Shaping a nanobody against a HicB family antitoxin

The starting design was a nanobody that lay across a largely helical surface of its target, a HicB family antitoxin from a type II toxin-antitoxin system. Every structure and binding outcome described here was computed, and none was measured.

Target sequence: MRKLTCYAWGRPGDWEAICVDYDLPAQGETLDEVRRELADAVDTYLEYVADLPASERQAFLNRKAPLSLRLRLSLESKASQVLTALRLTSDRGGLARARFVVTPTA

Starting nanobody: EVQLQESGGGLVQAGGSLRLSCAASGSLSNILLRGWYRQAPGKQREVVAVILSSGTTLYVDSVKGRFTISRDNAKNTVYLQMNSLKPEDTAVYYCNVHKINESLPDEWGKGTLVTVSS

The predicted pose of the binder on its target:
Amino acid sequence: MRKLTCYAWGRPGDWEAICVDYDLPAQGETLDEVRRELADAVDTYLEYVADLPASERQAFLNRKAPLSLRLRLSLESKASQVLTALRLTSDRGGLARARFVVTPTA
Amino acid sequence: EVQLQESGGGLVQAGGSLRLSCAASGSLSNILLRGWYRQAPGKQREVVAVILSSGTTLYVDSVKGRFTISRDNAKNTVYLQMNSLKPEDTAVYYCNVHKINESLPDEWGKGTLVTVSS
């Protein structure tokens, strides 16, 4: 199964996420909720694409979020990890951030 | 339940332009994508263009560079700008909405007829 790269960011009650491999967003109140919503969006998208004629599927599968966004999200995620590892005060009103993988069920 | 109203079709000469509209009302939460589809006589309905909830647009190769899908979220309306029309674009055009965790609905509206004369 292909592993899809995803990022989430937010505060309690207000989380956002994106799957950069298909440029699919999700929103939720918690990190766990937004992960679940994003996994559902990915599965729904892939089921939609699977029902298309084979000649049309590549246009829907061979797309990613813009490079600039992918780079920004990767850098922001790495910066957040470094600050946490150094025990610097990332809790002072900054957004919580996570990088995670979605594996499609279909 | 989502209600959809297609409009903007008509008769146009090859090389001409039309703008289709798809107004939506009803339950509009959890939208994954909205799309335009077309069905020519004797053929299966085929996807033409899709706009994802992110705003990203996708097109089949036969319409790239000629058609543009866009949206106005304040009006819950999606548009299809069709330029450089060809006789092979003649079809009934439909719009639909695909929600997360749902199948594409079996029920389609009346559509809007586009006829491109040579």

Residues are numbered sequentially along each chain, without an antibody numbering scheme. The binder's CDR1 leucines, L32 and L33, covered target A41, T44, Y45 and Y48. CDR2 stretched from the target's strand residues D23 and P25 to F60 and R63, while CDR3 followed the helix from D40 to Y48. The framework took part too, with binder Y37 hydrogen-bonding to target Y48. Each step was compared with the incumbent, the best design up to that point.

1. L58->N/N101->D was predicted to impair binding severely. L58 in CDR2 had rested against target F60 and R63, and N101 in CDR3 had hydrogen-bonded to target D40. The variant could not be placed reliably. Losing a greasy contact and bringing an acid near D40 were both plausible causes.

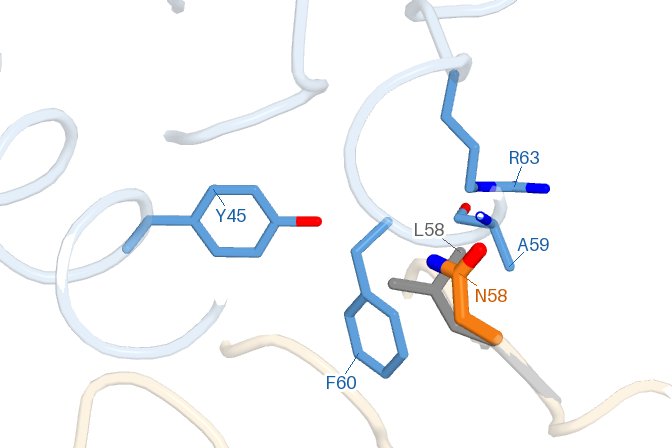
L58->N overlaid on the earlier pose near target Y45, A59, F60 and R63, with the old side chain gray, the new one orange and target residues blue. These views use one predicted model apiece and draw its polar contacts as dashes; some don't hold up in repeat predictions, and the text doesn't count them.

2. With L33->Y/L104->F, predicted affinity fell steeply. L33 in CDR1 had nestled against target Y45 and Y48, whereas L104 in CDR3 only grazed Y48. No dependable pose emerged. The larger rings may have crowded the target's tyrosines, though neither replacement was tested alone.

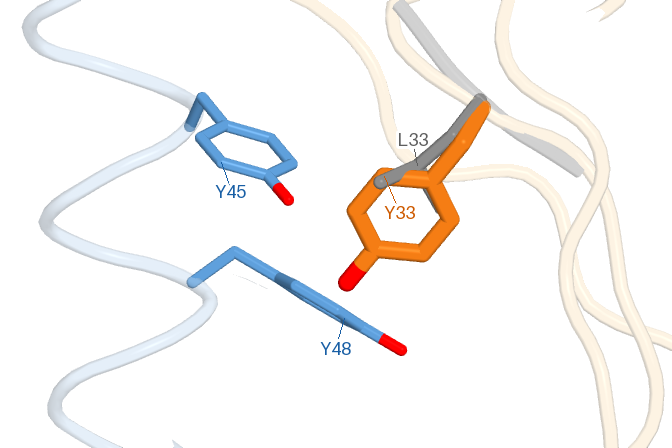
L33->Y overlaid on the earlier pose, beside target Y45 and Y48.

3. S53->R/N101->T was predicted to destabilize the complex greatly. In CDR2, a faint contact with target P25 became an equally faint one with Q27. T101 still touched target D40 and kept the backbone hydrogen bond to T44, but lost the hydrogen bond to D40. Binder S54 and T56 also lost their bonds to target D23, so both loops appeared less well anchored.

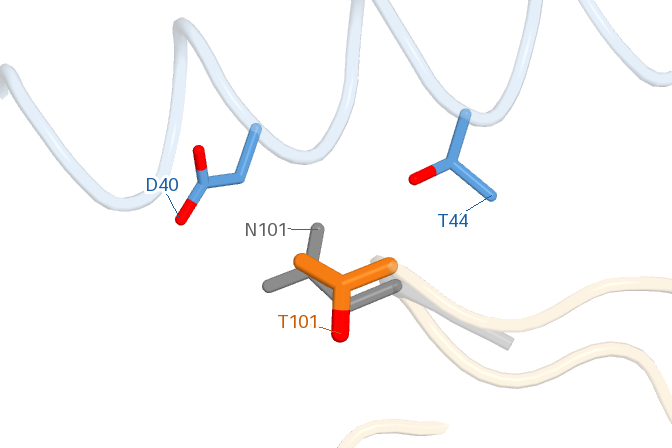
N101->T with target D40 and T44.

4. L52->R/L58->F was expected to give a much weaker binder. These CDR2 leucines had lain against target Y45 and against F60 and R63, respectively, and the variant's position was too uncertain to read new contacts. A charge beside Y45 or extra bulk beside F60 could have been responsible.

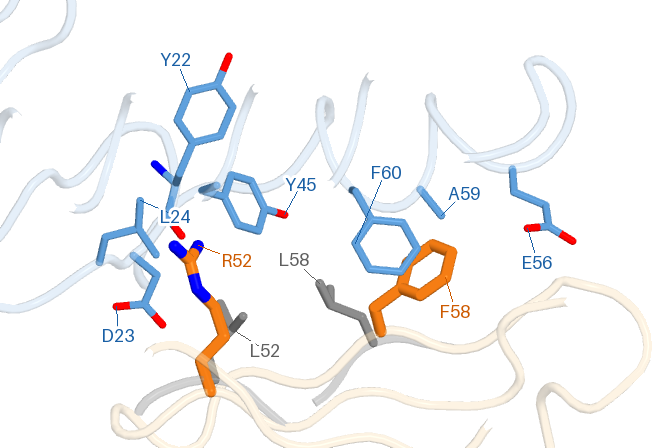
L52->R/L58->F overlaid on the earlier pose, among target residues including L24, Y45 and F60.

5. Predicted affinity decreased with T56->Y. The CDR2 threonine had hydrogen-bonded to target D23. Tyrosine leaned on target R63 instead, and binder S54 lost its bond to the D23 backbone. The large ring probably disturbed the loop's fit against the strand.

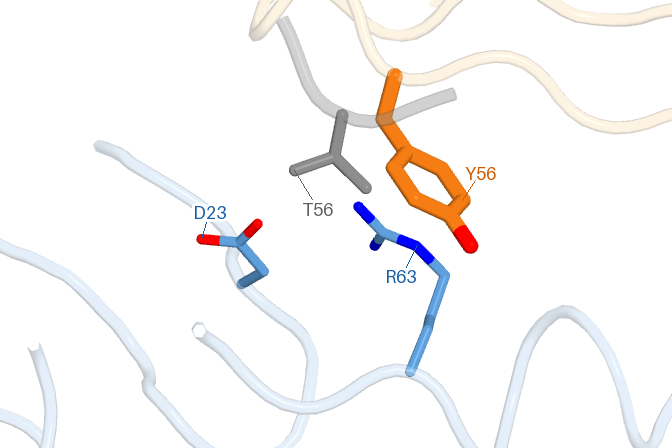
T56->Y with target D23 and R63.

6. Y59->F left predicted affinity essentially unchanged. This CDR2 tyrosine had only brushed target A59, and phenylalanine made no lasting contact, so the hydroxyl seemed to contribute little.

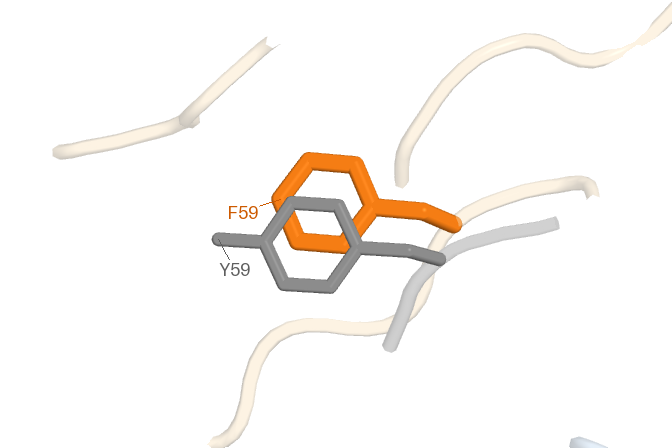
Y59->F, with no target residue near enough to be drawn.

7. H98->F made no appreciable difference to predicted binding. The CDR3 histidine had touched target T44 and Y48, and phenylalanine kept only Y48. Meanwhile binder V47 gained contact with target E56, and binder L104 with Y48 and D51, perhaps offsetting the loss. The starting design remained the incumbent.

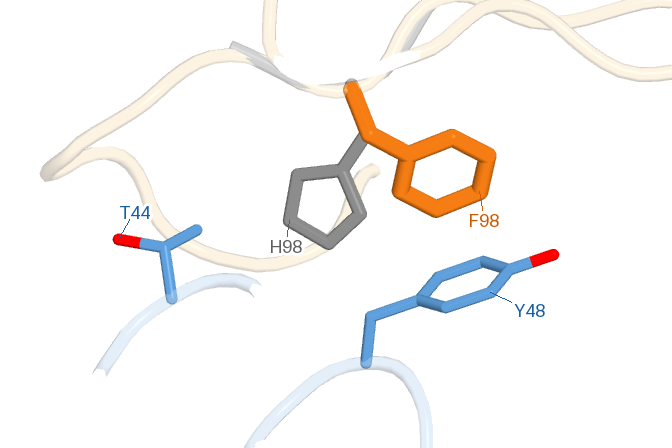
H98->F with target T44 and Y48.

8. N101->R was predicted to improve binding. Where asparagine had hydrogen-bonded to target D40, arginine formed salt bridges with both E37 and D40, while retaining the backbone bond to T44. Its length and positive charge appeared to suit these acids, a helical turn apart. This variant became the incumbent.

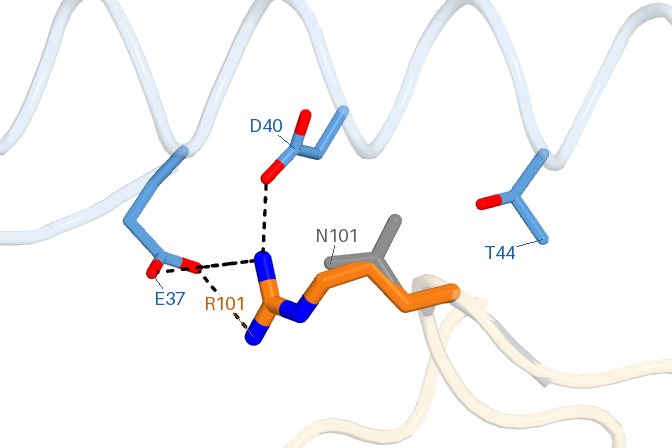
N101->R with target E37, D40 and T44.

9. Predicted affinity dropped sharply with L32->I/L52->W. L32 in CDR1 had fitted against target A41, T44 and Y45, and L52 in CDR2 against Y45. The variant found no convincing pose. Both replacements were hydrophobic, so shape was the likelier problem, whether isoleucine's early branch or tryptophan's bulk.

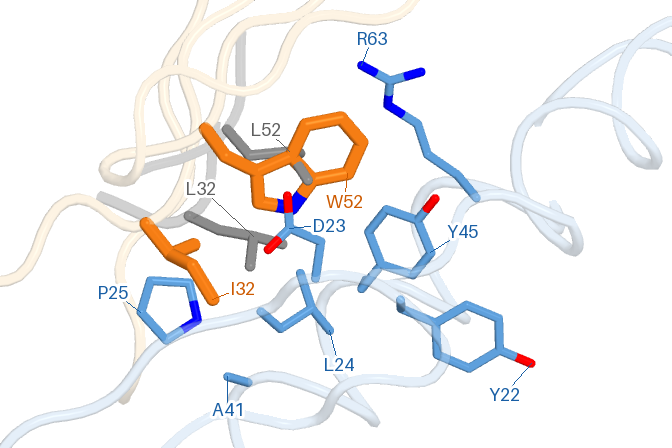
L52->W/L32->I among target residues including L24, A41, Y45 and R63.

10. S54->H/H98->Y was predicted to stabilize the complex. In CDR2, H54 preserved serine's hydrogen bond to the target D23 backbone and its contact with P25, then added a bond to the D23 side chain and closer contact with that residue. In CDR3, Y98 lay against target Y48 but left T44. Binder V47 gained a backbone hydrogen bond to target E56 and binder L104 reached E47, while binder V60 lost contact with E56. The fuller hold on D23 was an attractive explanation, but the credit could not be divided. Both replacements entered the incumbent.

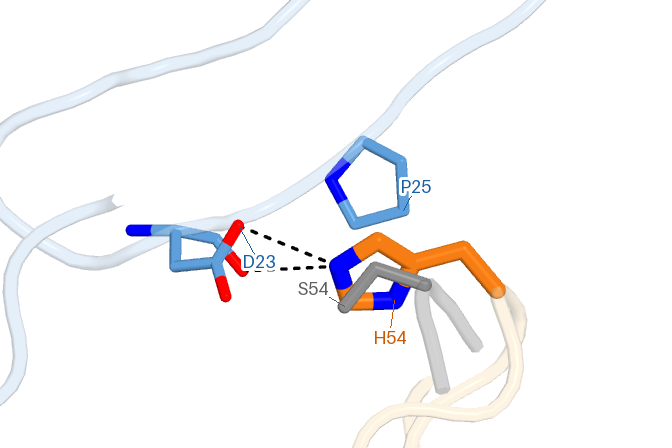
S54->H with target D23 and P25.

11. L104->H was expected to make a weaker binder. The CDR3 leucine now lay along target E47, Y48 and D51, but histidine held no stable contact. Binder Y98 and I100 picked up target T44, while V47 lost its backbone bond to E56. Despite the nearby acids, this site seemed to prefer an aliphatic side chain.

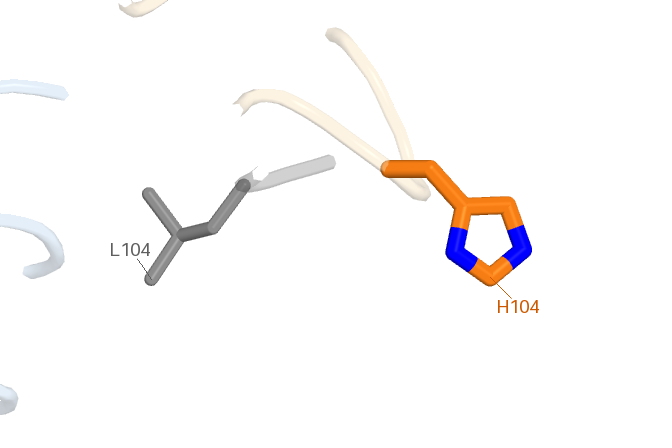
L104->H with the old binder overlaid on the new pose and no target residue near enough to be drawn.

12. H54->S/R101->D was predicted to impair binding heavily. Serine kept a hydrogen bond to target D23 and contact with P25, but lost the bond to the D23 backbone. D101 retained the backbone bond to T44, yet traded the salt bridges for a negative charge beside target D40. Since earlier incumbents had carried serine, repulsion was a likely contributor.

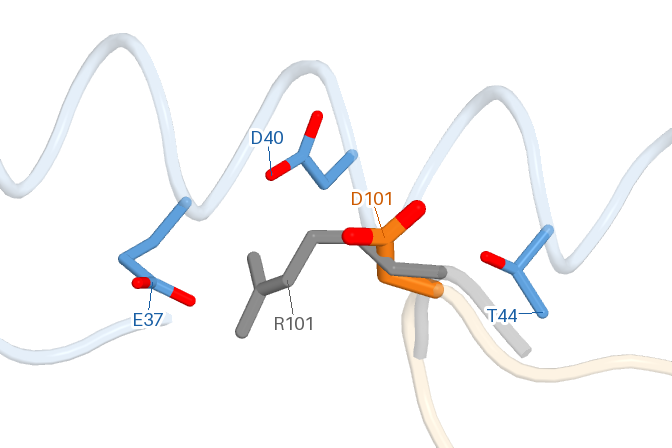
R101->D with target E37, D40 and T44.

13. Predicted affinity held steady with I100->V/L104->I. V100 touched target D40 and A41 just as isoleucine had, and I104 kept Y48 and D51 while losing E47. These CDR3 sites apparently tolerated modest changes of aliphatic shape. The incumbent was kept.

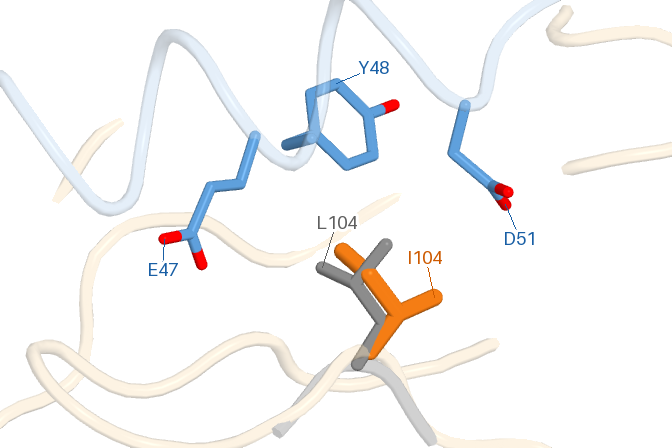
L104->I with target E47, Y48 and D51.

14. L32->R/L33->V was predicted to destabilize the complex severely. The CDR1 leucines had covered target T44, Y45 and Y48, and without them no binding arrangement could be trusted. Arginine may have been hard to bury there, and valine may have been too short to reach Y48.

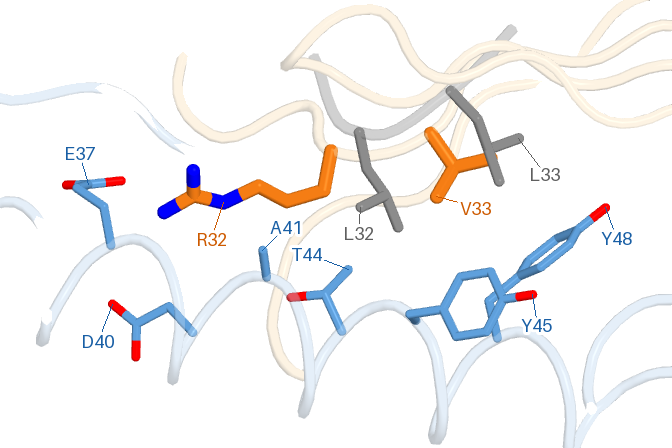
L32->R/L33->V with target residues including T44, Y45 and Y48.

15. L58->G brought a large fall in predicted affinity. Leucine had pressed against target A59, F60 and R63, whereas glycine scarcely reached the latter pair. Binder H54 also lost its hold on target D23. New contacts from binder L33, L52 and H54 to target Y45, L24 and Q27, respectively, did not compensate. This lone replacement suggested that L58 both covered the F60 patch and helped position CDR2.

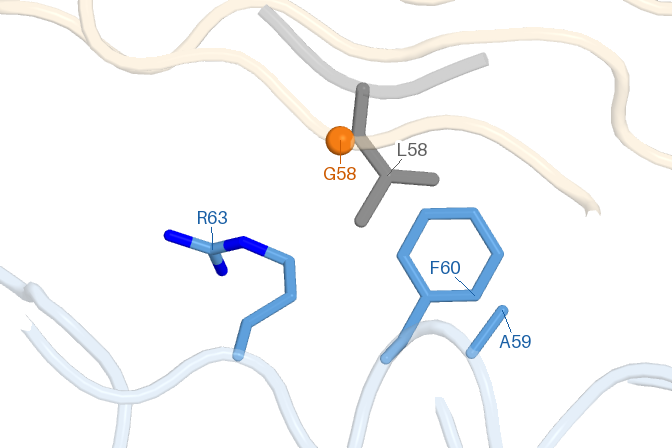
L58->G with target A59, F60 and R63.

16. With L52->A/Y98->H, predicted affinity decreased. L52 had only skimmed target L24, Y45 and R63, and alanine merely grazed P25. H98 kept target Y48 and regained T44, and binder L33 reached Y45. However, binder V47 lost its hold on target E56, and L104 left E47. These scattered changes did not single out either replacement.

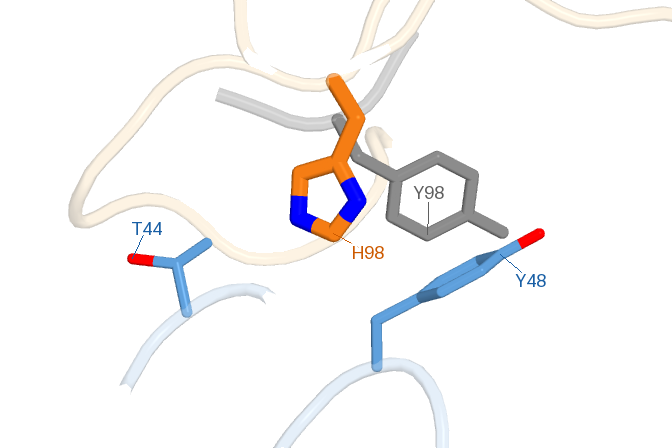
Y98->H with target T44 and Y48.

17. R101->G/S103->G was predicted to bind about as well as the incumbent. G101 gave up the salt bridges to target E37 and D40, keeping only the backbone bond to T44. G103 lightly touched target E47, where serine had made no regular contact. The contacts did not explain why so little changed, but the salt bridges were evidently dispensable in this pairing. The incumbent retained R101 and S103.

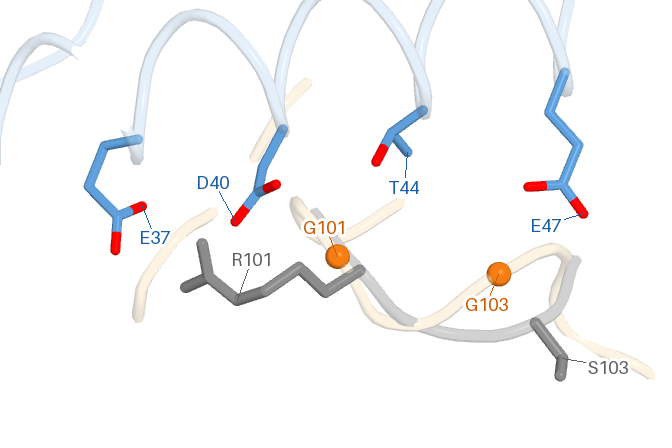
R101->G/S103->G with target E37, D40, T44 and E47.

18. Predicted affinity rose with L52->F/T56->V. F52 settled against target L24, Y45 and R63, which leucine had only skimmed, and binder L33 regained Y45. V56, like threonine in the incumbent, stayed on the fringe of target D23 and R63. Phenylalanine plausibly filled a space in which alanine was too small and tryptophan too large, although none of these was tested alone. Both replacements were carried forward.

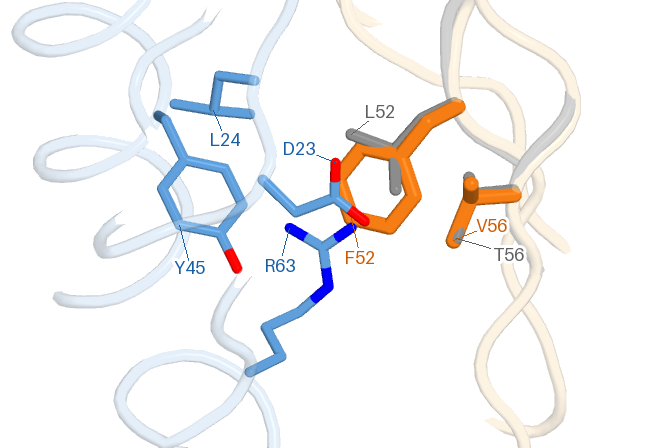
L52->F/T56->V with target D23, L24, Y45 and R63.

The best design overall carried L52->F/S54->H/T56->V/H98->Y/N101->R. It had a confidently modelled interface and was expected to be a far stronger binder than the start.

Final nanobody: EVQLQESGGGLVQAGGSLRLSCAASGSLSNILLRGWYRQAPGKQREVVAVIFSHGVTLYVDSVKGRFTISRDNAKNTVYLQMNSLKPEDTAVYYCNVYKIRESLPDEWGKGTLVTVSS

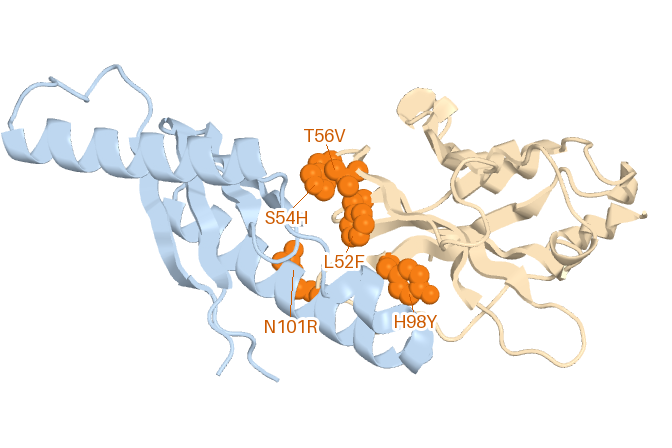
The final complex, with the target pale blue, the binder pale orange and side chains that differ from the start as orange spheres.

Taken together, the predictions favored a well-fitted hydrophobic centre. That meant leucines at binder 32 and 33 over target T44, Y45 and Y48, phenylalanine at 52 against L24, Y45 and R63, and leucine at 58 over A59 and F60. A ring at binder 98 and aliphatic side chains at 100 and 104 extended the cover along the helix, supported by framework Y37 and V47. At the polar edges, they favored histidine at binder 54 for target D23 and arginine at 101 for E37 and D40, though the arginine was not indispensable.

The predictions argued against stripping the side chain from binder 58, or placing tyrosine at 56 or histidine at 104. On the less direct evidence of paired replacements, they also disfavored an acid at 101, arginine at 32 or 52, and oversized rings at 33 or 52.